User: The target is a bacterial glyoxalase/fosfomycin resistance/dioxygenase domain-containing protein.

Target sequence: MATKLTPMIHVPDVRAAADWYVALGFALIGYNPTCSDTEVWDWAALRLGPTGLMFNLGGQSSEAPRREVDLYIDTDALDVLWSRLRDRAEIVEPPHATEYGRREFIIRDLNRFWITFGQPVAR

Starting minibinder sequence: SEKRYTLYAADGEYIVTESQMQALRDIVDSDELSFDEKSAKVREILAEANGIDASEVSDDDVLGVMLKFRWIISKGLTFDQVQSANN

In silico complex, binder last:
Amino acid sequence: MATKLTPMIHVPDVRAAADWYVALGFALIGYNPTCSDTEVWDWAALRLGPTGLMFNLGGQSSEAPRREVDLYIDTDALDVLWSRLRDRAEIVEPPHATEYGRREFIIRDLNRFWITFGQPVAR
Amino acid sequence: SEKRYTLYAADGEYIVTESQMQALRDIVDSDELSFDEKSAKVREILAEANGIDASEVSDDDVLGVMLKFRWIISKGLTFDQVQSANN
């Protein structure tokens, strides 16, 4: 049985992406500096609760305003996250109720990936 | 002397021998070991490498090292393509 999905996202600057997500609330749990320049990383792994993601050096930045994937992050404290993040990240959508029973807000990461934070609407 | 490598993890940096790198790769690549068994074996090697008790190796360090070896395996990297500890 499959038990966990951990995406590996190709980015032009692994350390910058890792630092950005650490500031967002992820925990850096591993990285690999290149031999030629220890400030240049070719891989990093981050954890968010029981889940996580990895970055790998490579890929070209798209000039499009949005990348091919979004990140969806569940929270039990949406308003707390919003109050913390609203002045620190590019806002795509402020908090709103959806027609599928969740409250969400959307920000954009440093590489134009959209990140949706959401929680169930209390009933 | 045996070549050494640095594994950069959450809380610790682990200087491992080439033999320990190979053992870590074999553990992570195993089809026979459960996740918990892999974690325990990785923790033992990290503790041995730094001369510390296994309880001093954090869960995040174990996870970070396991993911690093998944990356090494998935990309077909040699240990020389991964950073050497003694540069």
């Amino acid at each position: 049985m499959a038990t966990k999905l951990t995406p590996m996202i190709h980015v032009p600057d692994v350390r910058a992406a890792a630092d950005w997500y650490v500031a967002l609330g992820f925990a850096l749990i591993g990285y690999n500096p290149t031999c030629s320049d220890t400030e240049v990383w070719d891989w990093a792994a981050l954890r968010l609760g029981p889940t996580g993601l990895m970055f790998n050096l490579g890929g070209q930045s798209s000039e499009a305003p949005r990348r091919e994937v979004d990140l969806y992050i569940d929270t039990d404290a949406l308003d707390v996250l919003w109050s913390r993040l609203r002045d620190r990240a590019e806002i795509v959508e402020p908090p709103h109720a959806t027609e599928y029973g969740r409250r969400e807000f959307i920000i954009r990461d440093l590489n134009r990936f959209w990140i949706t934070f959401g929680q169930p609407v209390a009933r | 002397s045996e070549k050494r490598y640095t594994l950069y993890a959450a809380d610790g940096e682990y200087i491992v021998t080439e033999s320990q790198m190979q053992a870590l790769r074999d553990i992570v690549d195993s089809d026979e070991l459960s996740f918990d068994e892999k974690s325990a074996k990785v923790r033992e090697i990290l503790a041995e490498a730094n001369g510390i008790d296994a309880s001093e190796v954090s869960d995040d360090d174990v996870l970070g090292v396991m993911l690093k070896f998944r990356w090494i395996i998935s990309k077909g990297l040699t240990f020389d393509q991964v950073q050497s500890a003694n540069n």

Every structure and every effect on binding discussed here comes from computation, not from experiment.

What happens when the binder takes A9I, W71Y and Q83W together?

Expert: This mutant ranks far below the starting design, which remains the reference. In the reference, W71 on the binder's third helix rests against target M8, N32, D42 and W43. Of the loop residues, Q83 lies against target C35, while A9 only grazes I29, G30 and Y31. The mutant has no reliably predicted placement on the target, and the loss cannot be assigned to any one edit.

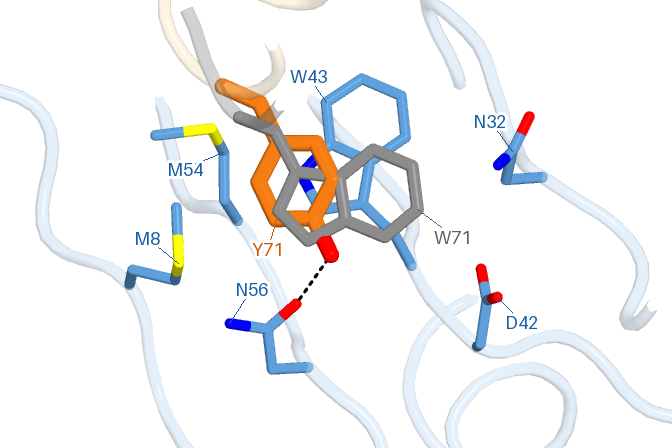
W71Y near target M8, N32, D42, W43, M54 and N56, with the old side chain in gray, the new one in orange and target residues in blue. These views use one predicted model apiece and draw its polar contacts as dashes; the description keeps to bonds found in a majority of the models.

User: What about the binder edit A9Y alone?

Expert: It ranks worse and is dropped. The small alanine just brushes target I29, G30 and Y31, and with tyrosine the binding arrangement becomes uncertain. Its neighbors, binder Y8 and A10, both make backbone hydrogen bonds to the target, so a bulky ring between them may disturb that pairing.

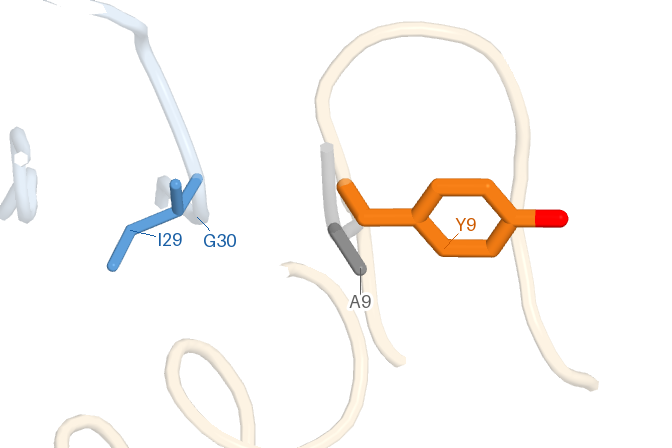
A9Y beside target I29 and G30.

User: How does Q83R fare, in the loop near the binder's C-terminus?

Expert: The ranking is essentially unchanged, so the reference stays. Glutamine lies against target C35, whereas arginine skims N32, P33, T34, C35 and T38 without settling on any. This loop position seems to tolerate a long, charged side chain but gain nothing from it.

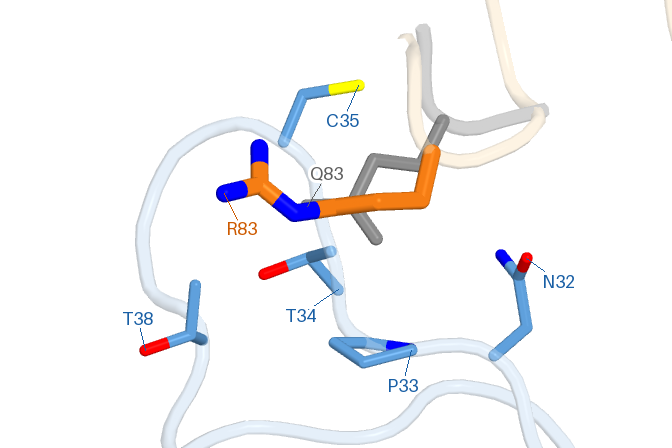
Q83R with target N32, P33, T34, C35 and T38.

User: And Y8R, on the binder's first strand?

Expert: Predicted affinity falls sharply, and the edit is discarded. Y8 forms a backbone hydrogen bond with target Y31 and lays its ring against Y31 and P33. The arginine mutant cannot be positioned with confidence. Arginine could make the same backbone bond in principle, which suggests that the aromatic packing helps hold the strand in place.

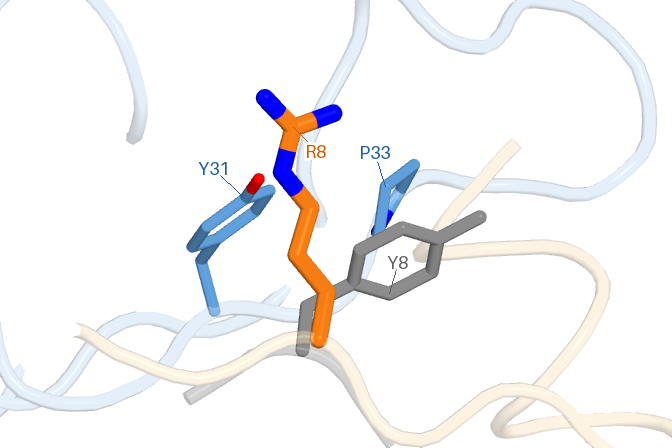
Y8R laid onto the earlier design's pose, with target Y31 and P33.

User: What does K68F do on the third helix?

Expert: It scores above the starting design and becomes the reference. The lysine hydrogen-bonds to target N32 and the backbone of Y31, and also presses against N32 and W43. Phenylalanine gives up the hydrogen bonds but keeps the packing. Elsewhere, binder Q83 gains a hydrogen bond to N32, and binder W71 loses its contact with that residue. A nonpolar ring plausibly suits the surface of W43 better than a charged group that must shed water to fit there.

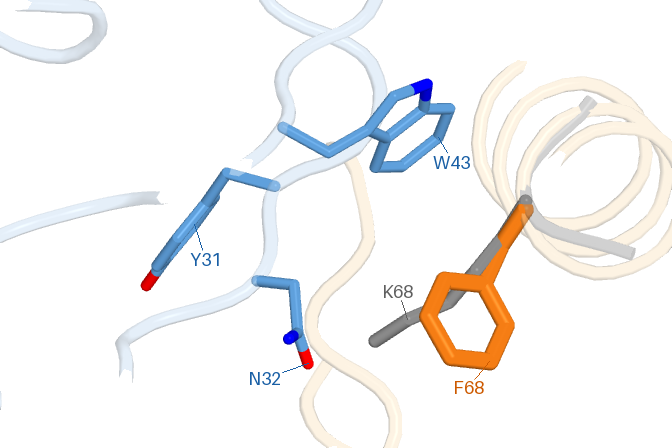
K68F among target Y31, N32 and W43.

User: Suppose that position changes again, with F68P.

Expert: That is computed to be strongly unfavorable, so F68 stays. The ring that covers target N32 and W43 is gone, and no dependable binding geometry emerges. Proline has little reach and lacks the backbone NH that a helix needs, so it probably both removes packing and distorts the helix.

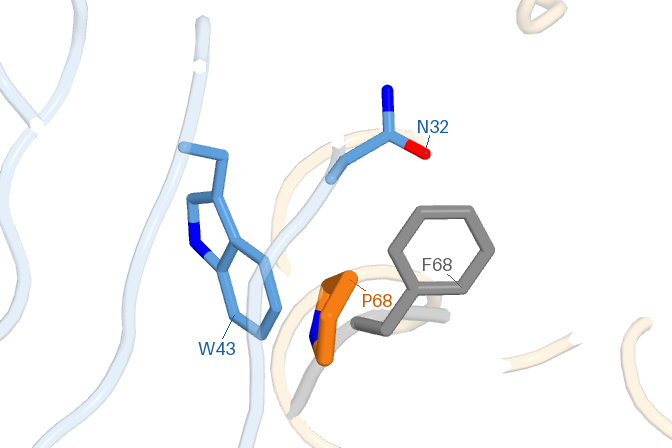
F68P laid onto the earlier design's pose, next to target N32 and W43.

User: How about combining Y8R, A10S and D60T?

Expert: The mutant ranks far lower, and none of its edits is kept. In the reference, binder Y8 and A10 make backbone hydrogen bonds to target Y31 and I29, while D60 on the third helix contacts I29 and forms a salt bridge with R47. The mutant's placement is unresolved. Y8R is already very costly alone in the starting design, so this says little about A10S or D60T.

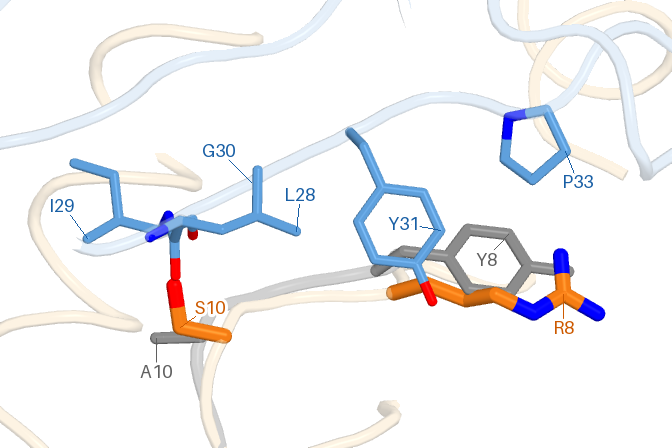
A10S and Y8R laid onto the earlier design's pose, with target L28, I29, G30, Y31 and P33.

User: What if the only edit is D60K?

Expert: It scores far below the reference and is set aside. The aspartate nestles against target I29 and R47, pairing its negative charge with the arginine. With lysine, the prediction finds no convincing way to seat the binder. The likely cause is that a salt bridge gives way to repulsion between positive charges.

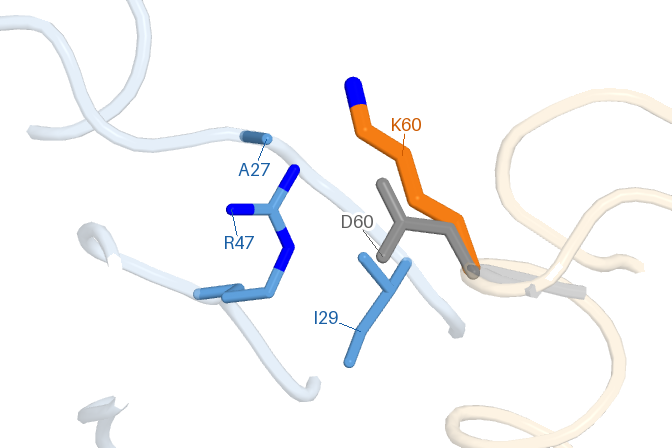
D60K laid onto the earlier design's pose, near target A27, I29 and R47.

User: Does G64A, on the same helix, make a difference?

Expert: Predicted affinity holds about level, and the reference keeps its glycine. G64 is only in glancing contact with target I29 and W43. The added methyl group sits against I29, and binder L67 picks up contact with target M54. There appears to be room for alanine, but extra contacts do not automatically improve a design.

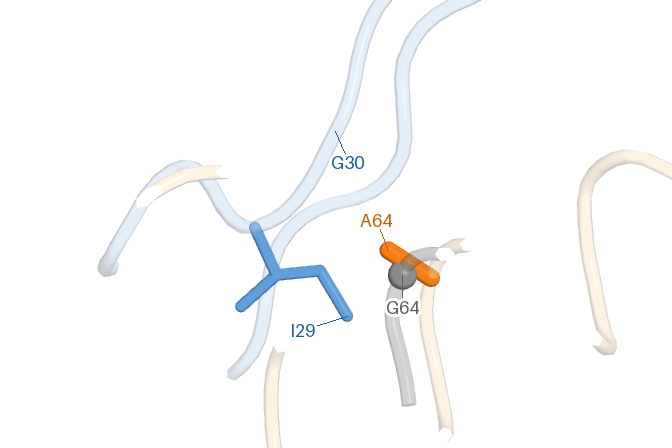
G64A beside target I29 and G30.

User: What comes of F35D, on the binder's second helix?

Expert: This mutant ranks higher and takes over as the reference, carrying both K68F and F35D. Neither phenylalanine nor aspartate makes a lasting contact with the target here, so the contacts do not explain the gain. An effect on the binder's own helix or overall charge is possible, but that is conjecture.

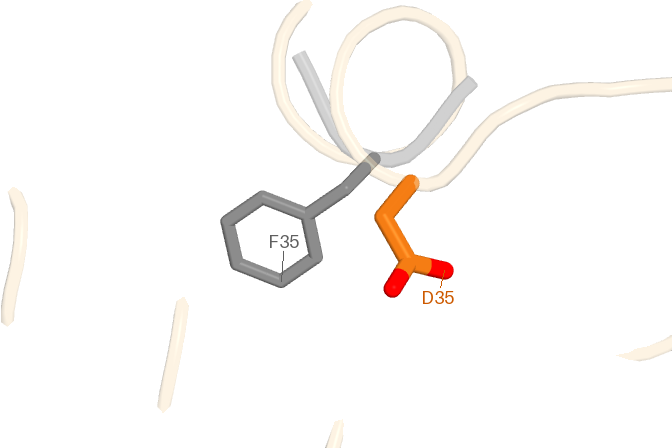
F35D, with no target residue close enough to be drawn.

User: Back on the third helix, what about W71L?

Expert: It ranks much worse, and tryptophan is retained. In the current reference, W71 spreads across target M8, N32, D42 and W43, while the leucine mutant has no trustworthy pose. Leucine is nonpolar but smaller and not flat, so hydrophobicity alone does not seem sufficient here.

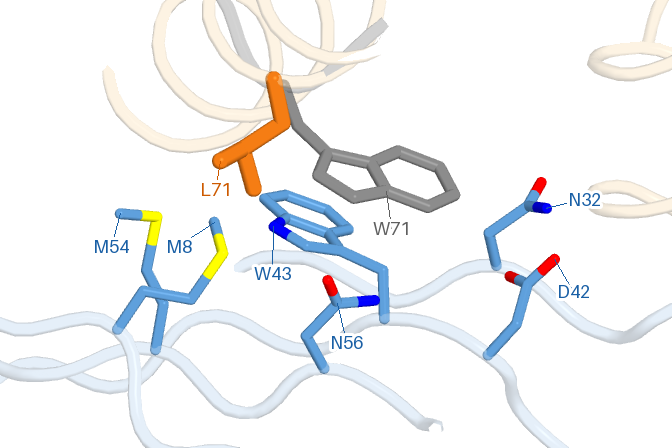
W71L laid onto the earlier design's pose, among target M8, N32, D42, W43, M54 and N56.

User: How does the loop edit E56Q compare?

Expert: It ranks about even with the reference and is not adopted. Binder position 56 has no persistent target contact as either glutamate or glutamine, which fits a charge that contributes little to the interface.

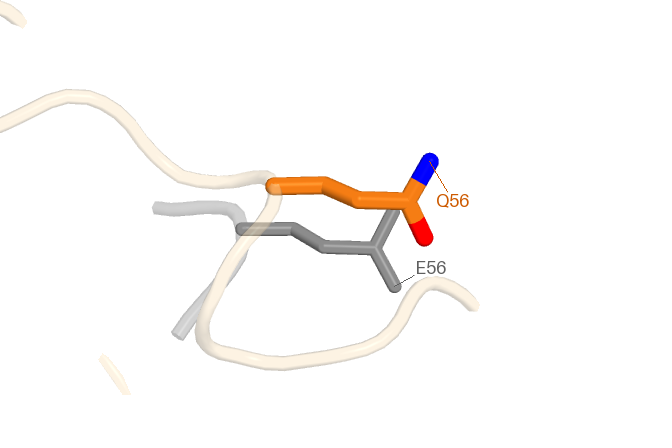
E56Q, with no target residue near enough to appear.

User: And a polar side chain at binder position 71, with W71N?

Expert: Predicted affinity falls steeply, so the reference stands. Asparagine still meets target W43 but loses the tryptophan's contacts with M8, N32 and D42. Since both a smaller nonpolar residue and a smaller polar one do badly, the breadth of the indole ring is probably what matters.

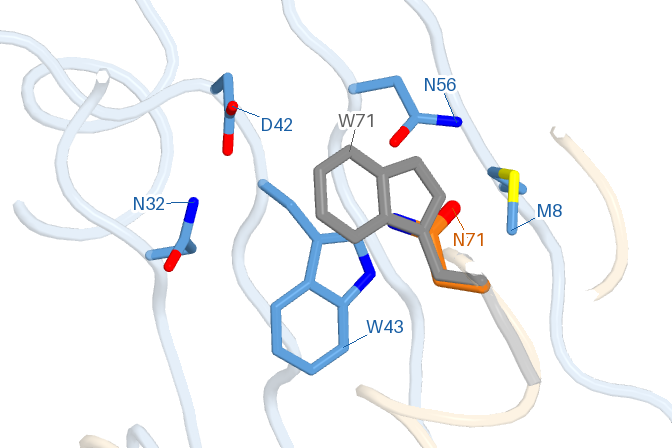
W71N with target M8, N32, D42, W43 and N56.

User: What is the effect of E44A, on the binder's second helix?

Expert: The edit is computed to be neutral and is left out. Neither the glutamate nor the alanine engages the target consistently, so trimming this side chain takes away no evident interaction.

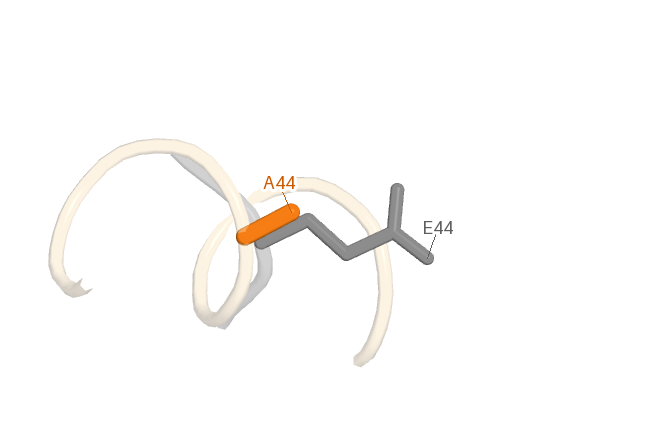
E44A, with no target residue within drawing range.

User: What happens with G64Y?

Expert: It is computed to be highly unfavorable, and glycine stays. G64 lightly skirts target I29 and W43, and with tyrosine there is no clear prediction of how the proteins meet. Given that alanine is tolerated, the helix probably passes close enough to the target to admit a methyl group but not a large ring.

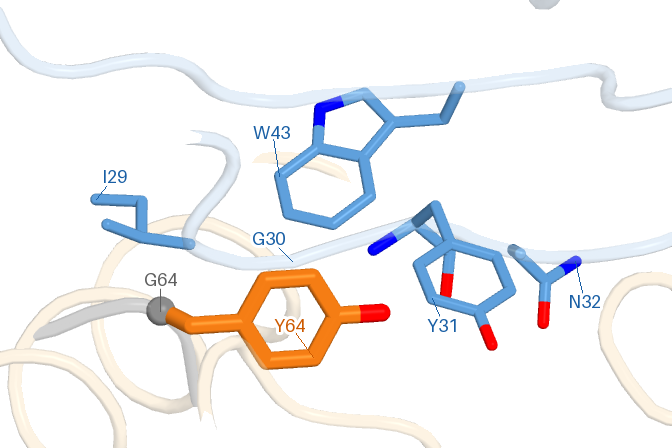
G64Y laid onto the earlier design's pose, near target I29, G30, Y31, N32 and W43.

User: How do Y8W, D60W and Q83L do as a set?

Expert: Together they score far below the reference, and all are dropped. They replace the binder's tyrosine against target Y31 and P33, the aspartate paired with R47, and the glutamine hydrogen-bonded to N32. Where the mutant sits is left in doubt. Losing the salt bridge is a plausible contributor, in line with D60K, but these edits are not tested separately.

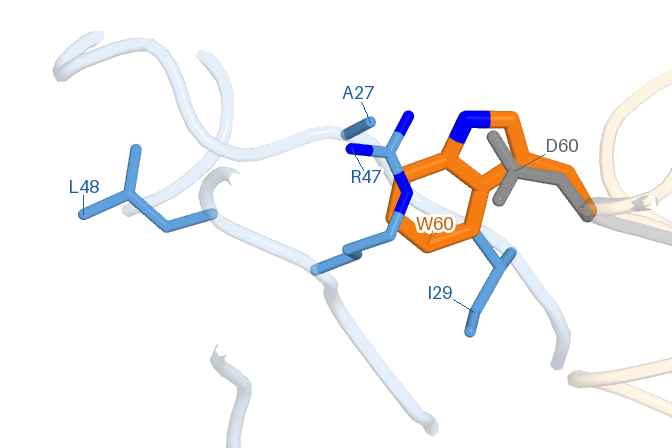
D60W laid onto the earlier design's pose, with target A27, I29, R47 and L48.

User: What about S84Q, in the binder's C-terminal loop?

Expert: The ranking hardly moves, so serine remains. Both side chains make only marginal contact with target C35, and the longer glutamine finds no new partner.

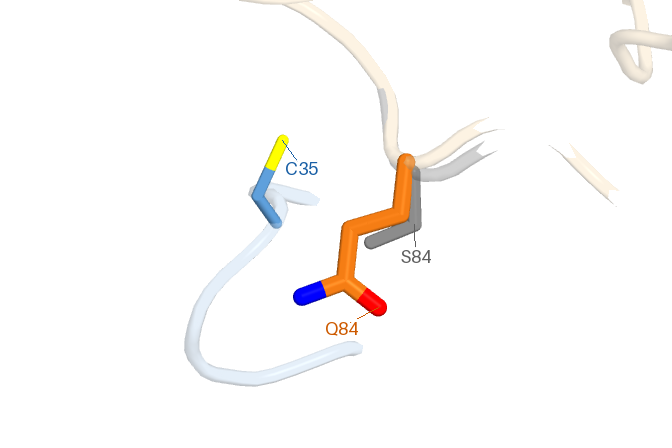
S84Q beside target C35.

User: How does L67M on the third helix turn out?

Expert: It scores on a par with the reference and is not carried forward. Leucine rests on target W43 in this reference, and methionine extends that contact to A45 and M54. Either nonpolar side chain appears to suit this hydrophobic patch. Methionine's greater flexibility may offset its added reach.

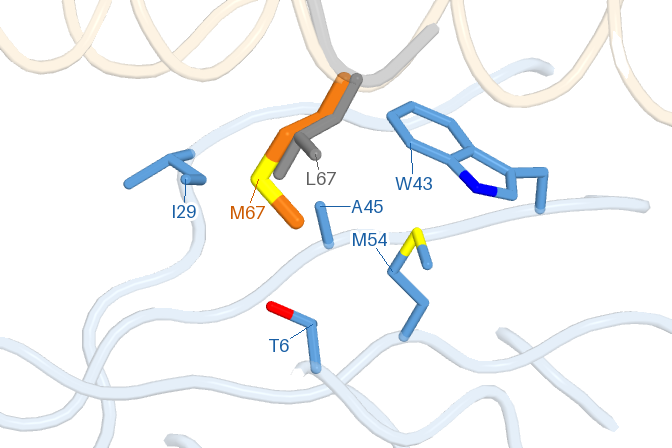
L67M among target T6, I29, W43, A45 and M54.

User: What about L63E and R70K on the third helix, together with the loop edit A85D?

Expert: Predicted affinity rises, and this mutant becomes the reference. L63 lies against target I29, and glutamate preserves that contact while adding a salt bridge to target K4. Binder positions 70 and 85 have no stable target contact before or after. Elsewhere, binder D35 gains a hydrogen bond to target T3, and binder W71 now reaches target N56. The new salt bridge is an appealing explanation, since glutamate can pack with its carbon stem and pair with its charged tip, but no mutant isolates it.

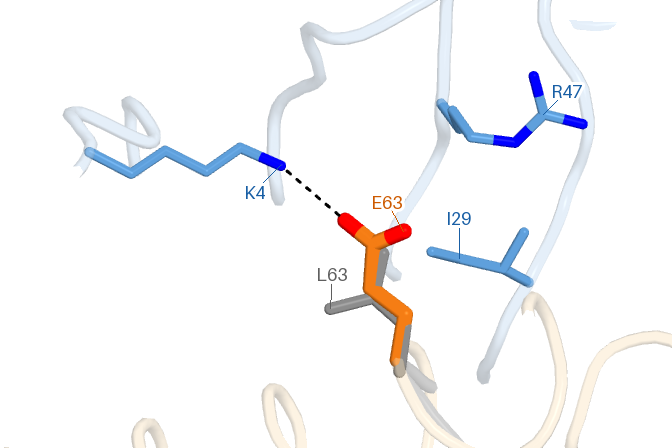
L63E with target K4, I29 and R47.

User: Which design is best overall?

Expert: That mutant is, combining F35D, L63E, K68F, R70K and A85D. It ranks far above the starting design, and its interface is predicted with confidence.

Final sequence: SEKRYTLYAADGEYIVTESQMQALRDIVDSDELSDDEKSAKVREILAEANGIDASEVSDDDVEGVMLFFKWIISKGLTFDQVQSDNN

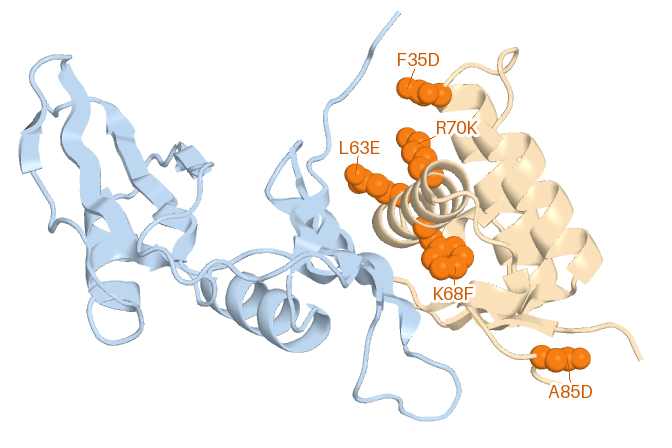
The whole final complex, with the target in pale blue, the binder in pale orange and the side chains that differ from the start as orange spheres.

User: What does this target want from a binder?

Expert: The predictions favor backbone pairing along a target strand, next to a helix that covers the patch around target W43. Binder Y8 and A10 hydrogen-bond to the backbone of target Y31 and I29, with the Y8 ring against Y31 and P33. Between them, position 9 does better as alanine than as tyrosine.

On the helix, the preference is for tryptophan at 71, spanning target M8, D42, W43 and N56 and hydrogen-bonding to N56. Phenylalanine is favored at 68, against target N32 and W43. Leucine or methionine suits 67, over target W43, A45 and M54, and 64 does best kept small, as glycine or alanine.

Acidic side chains complement the target's nearby positive charges: binder D60 pairs with R47 and E63 with K4, though the separate value of E63 is unknown. Binder D35 is also favored and ends up bonded to target T3, although its gain appears before that contact does. The binder's tail adds hydrogen bonds from Q83 and the V82 backbone to target N32, and S84 rests on target C35. Even so, the single edits at 83 and 84 change little, as do those at 44 and 56.

The predictions argue against arginine at binder position 8, a large ring at 9 or 64, a positive charge at 60, proline at 68, and smaller side chains such as leucine or asparagine at 71.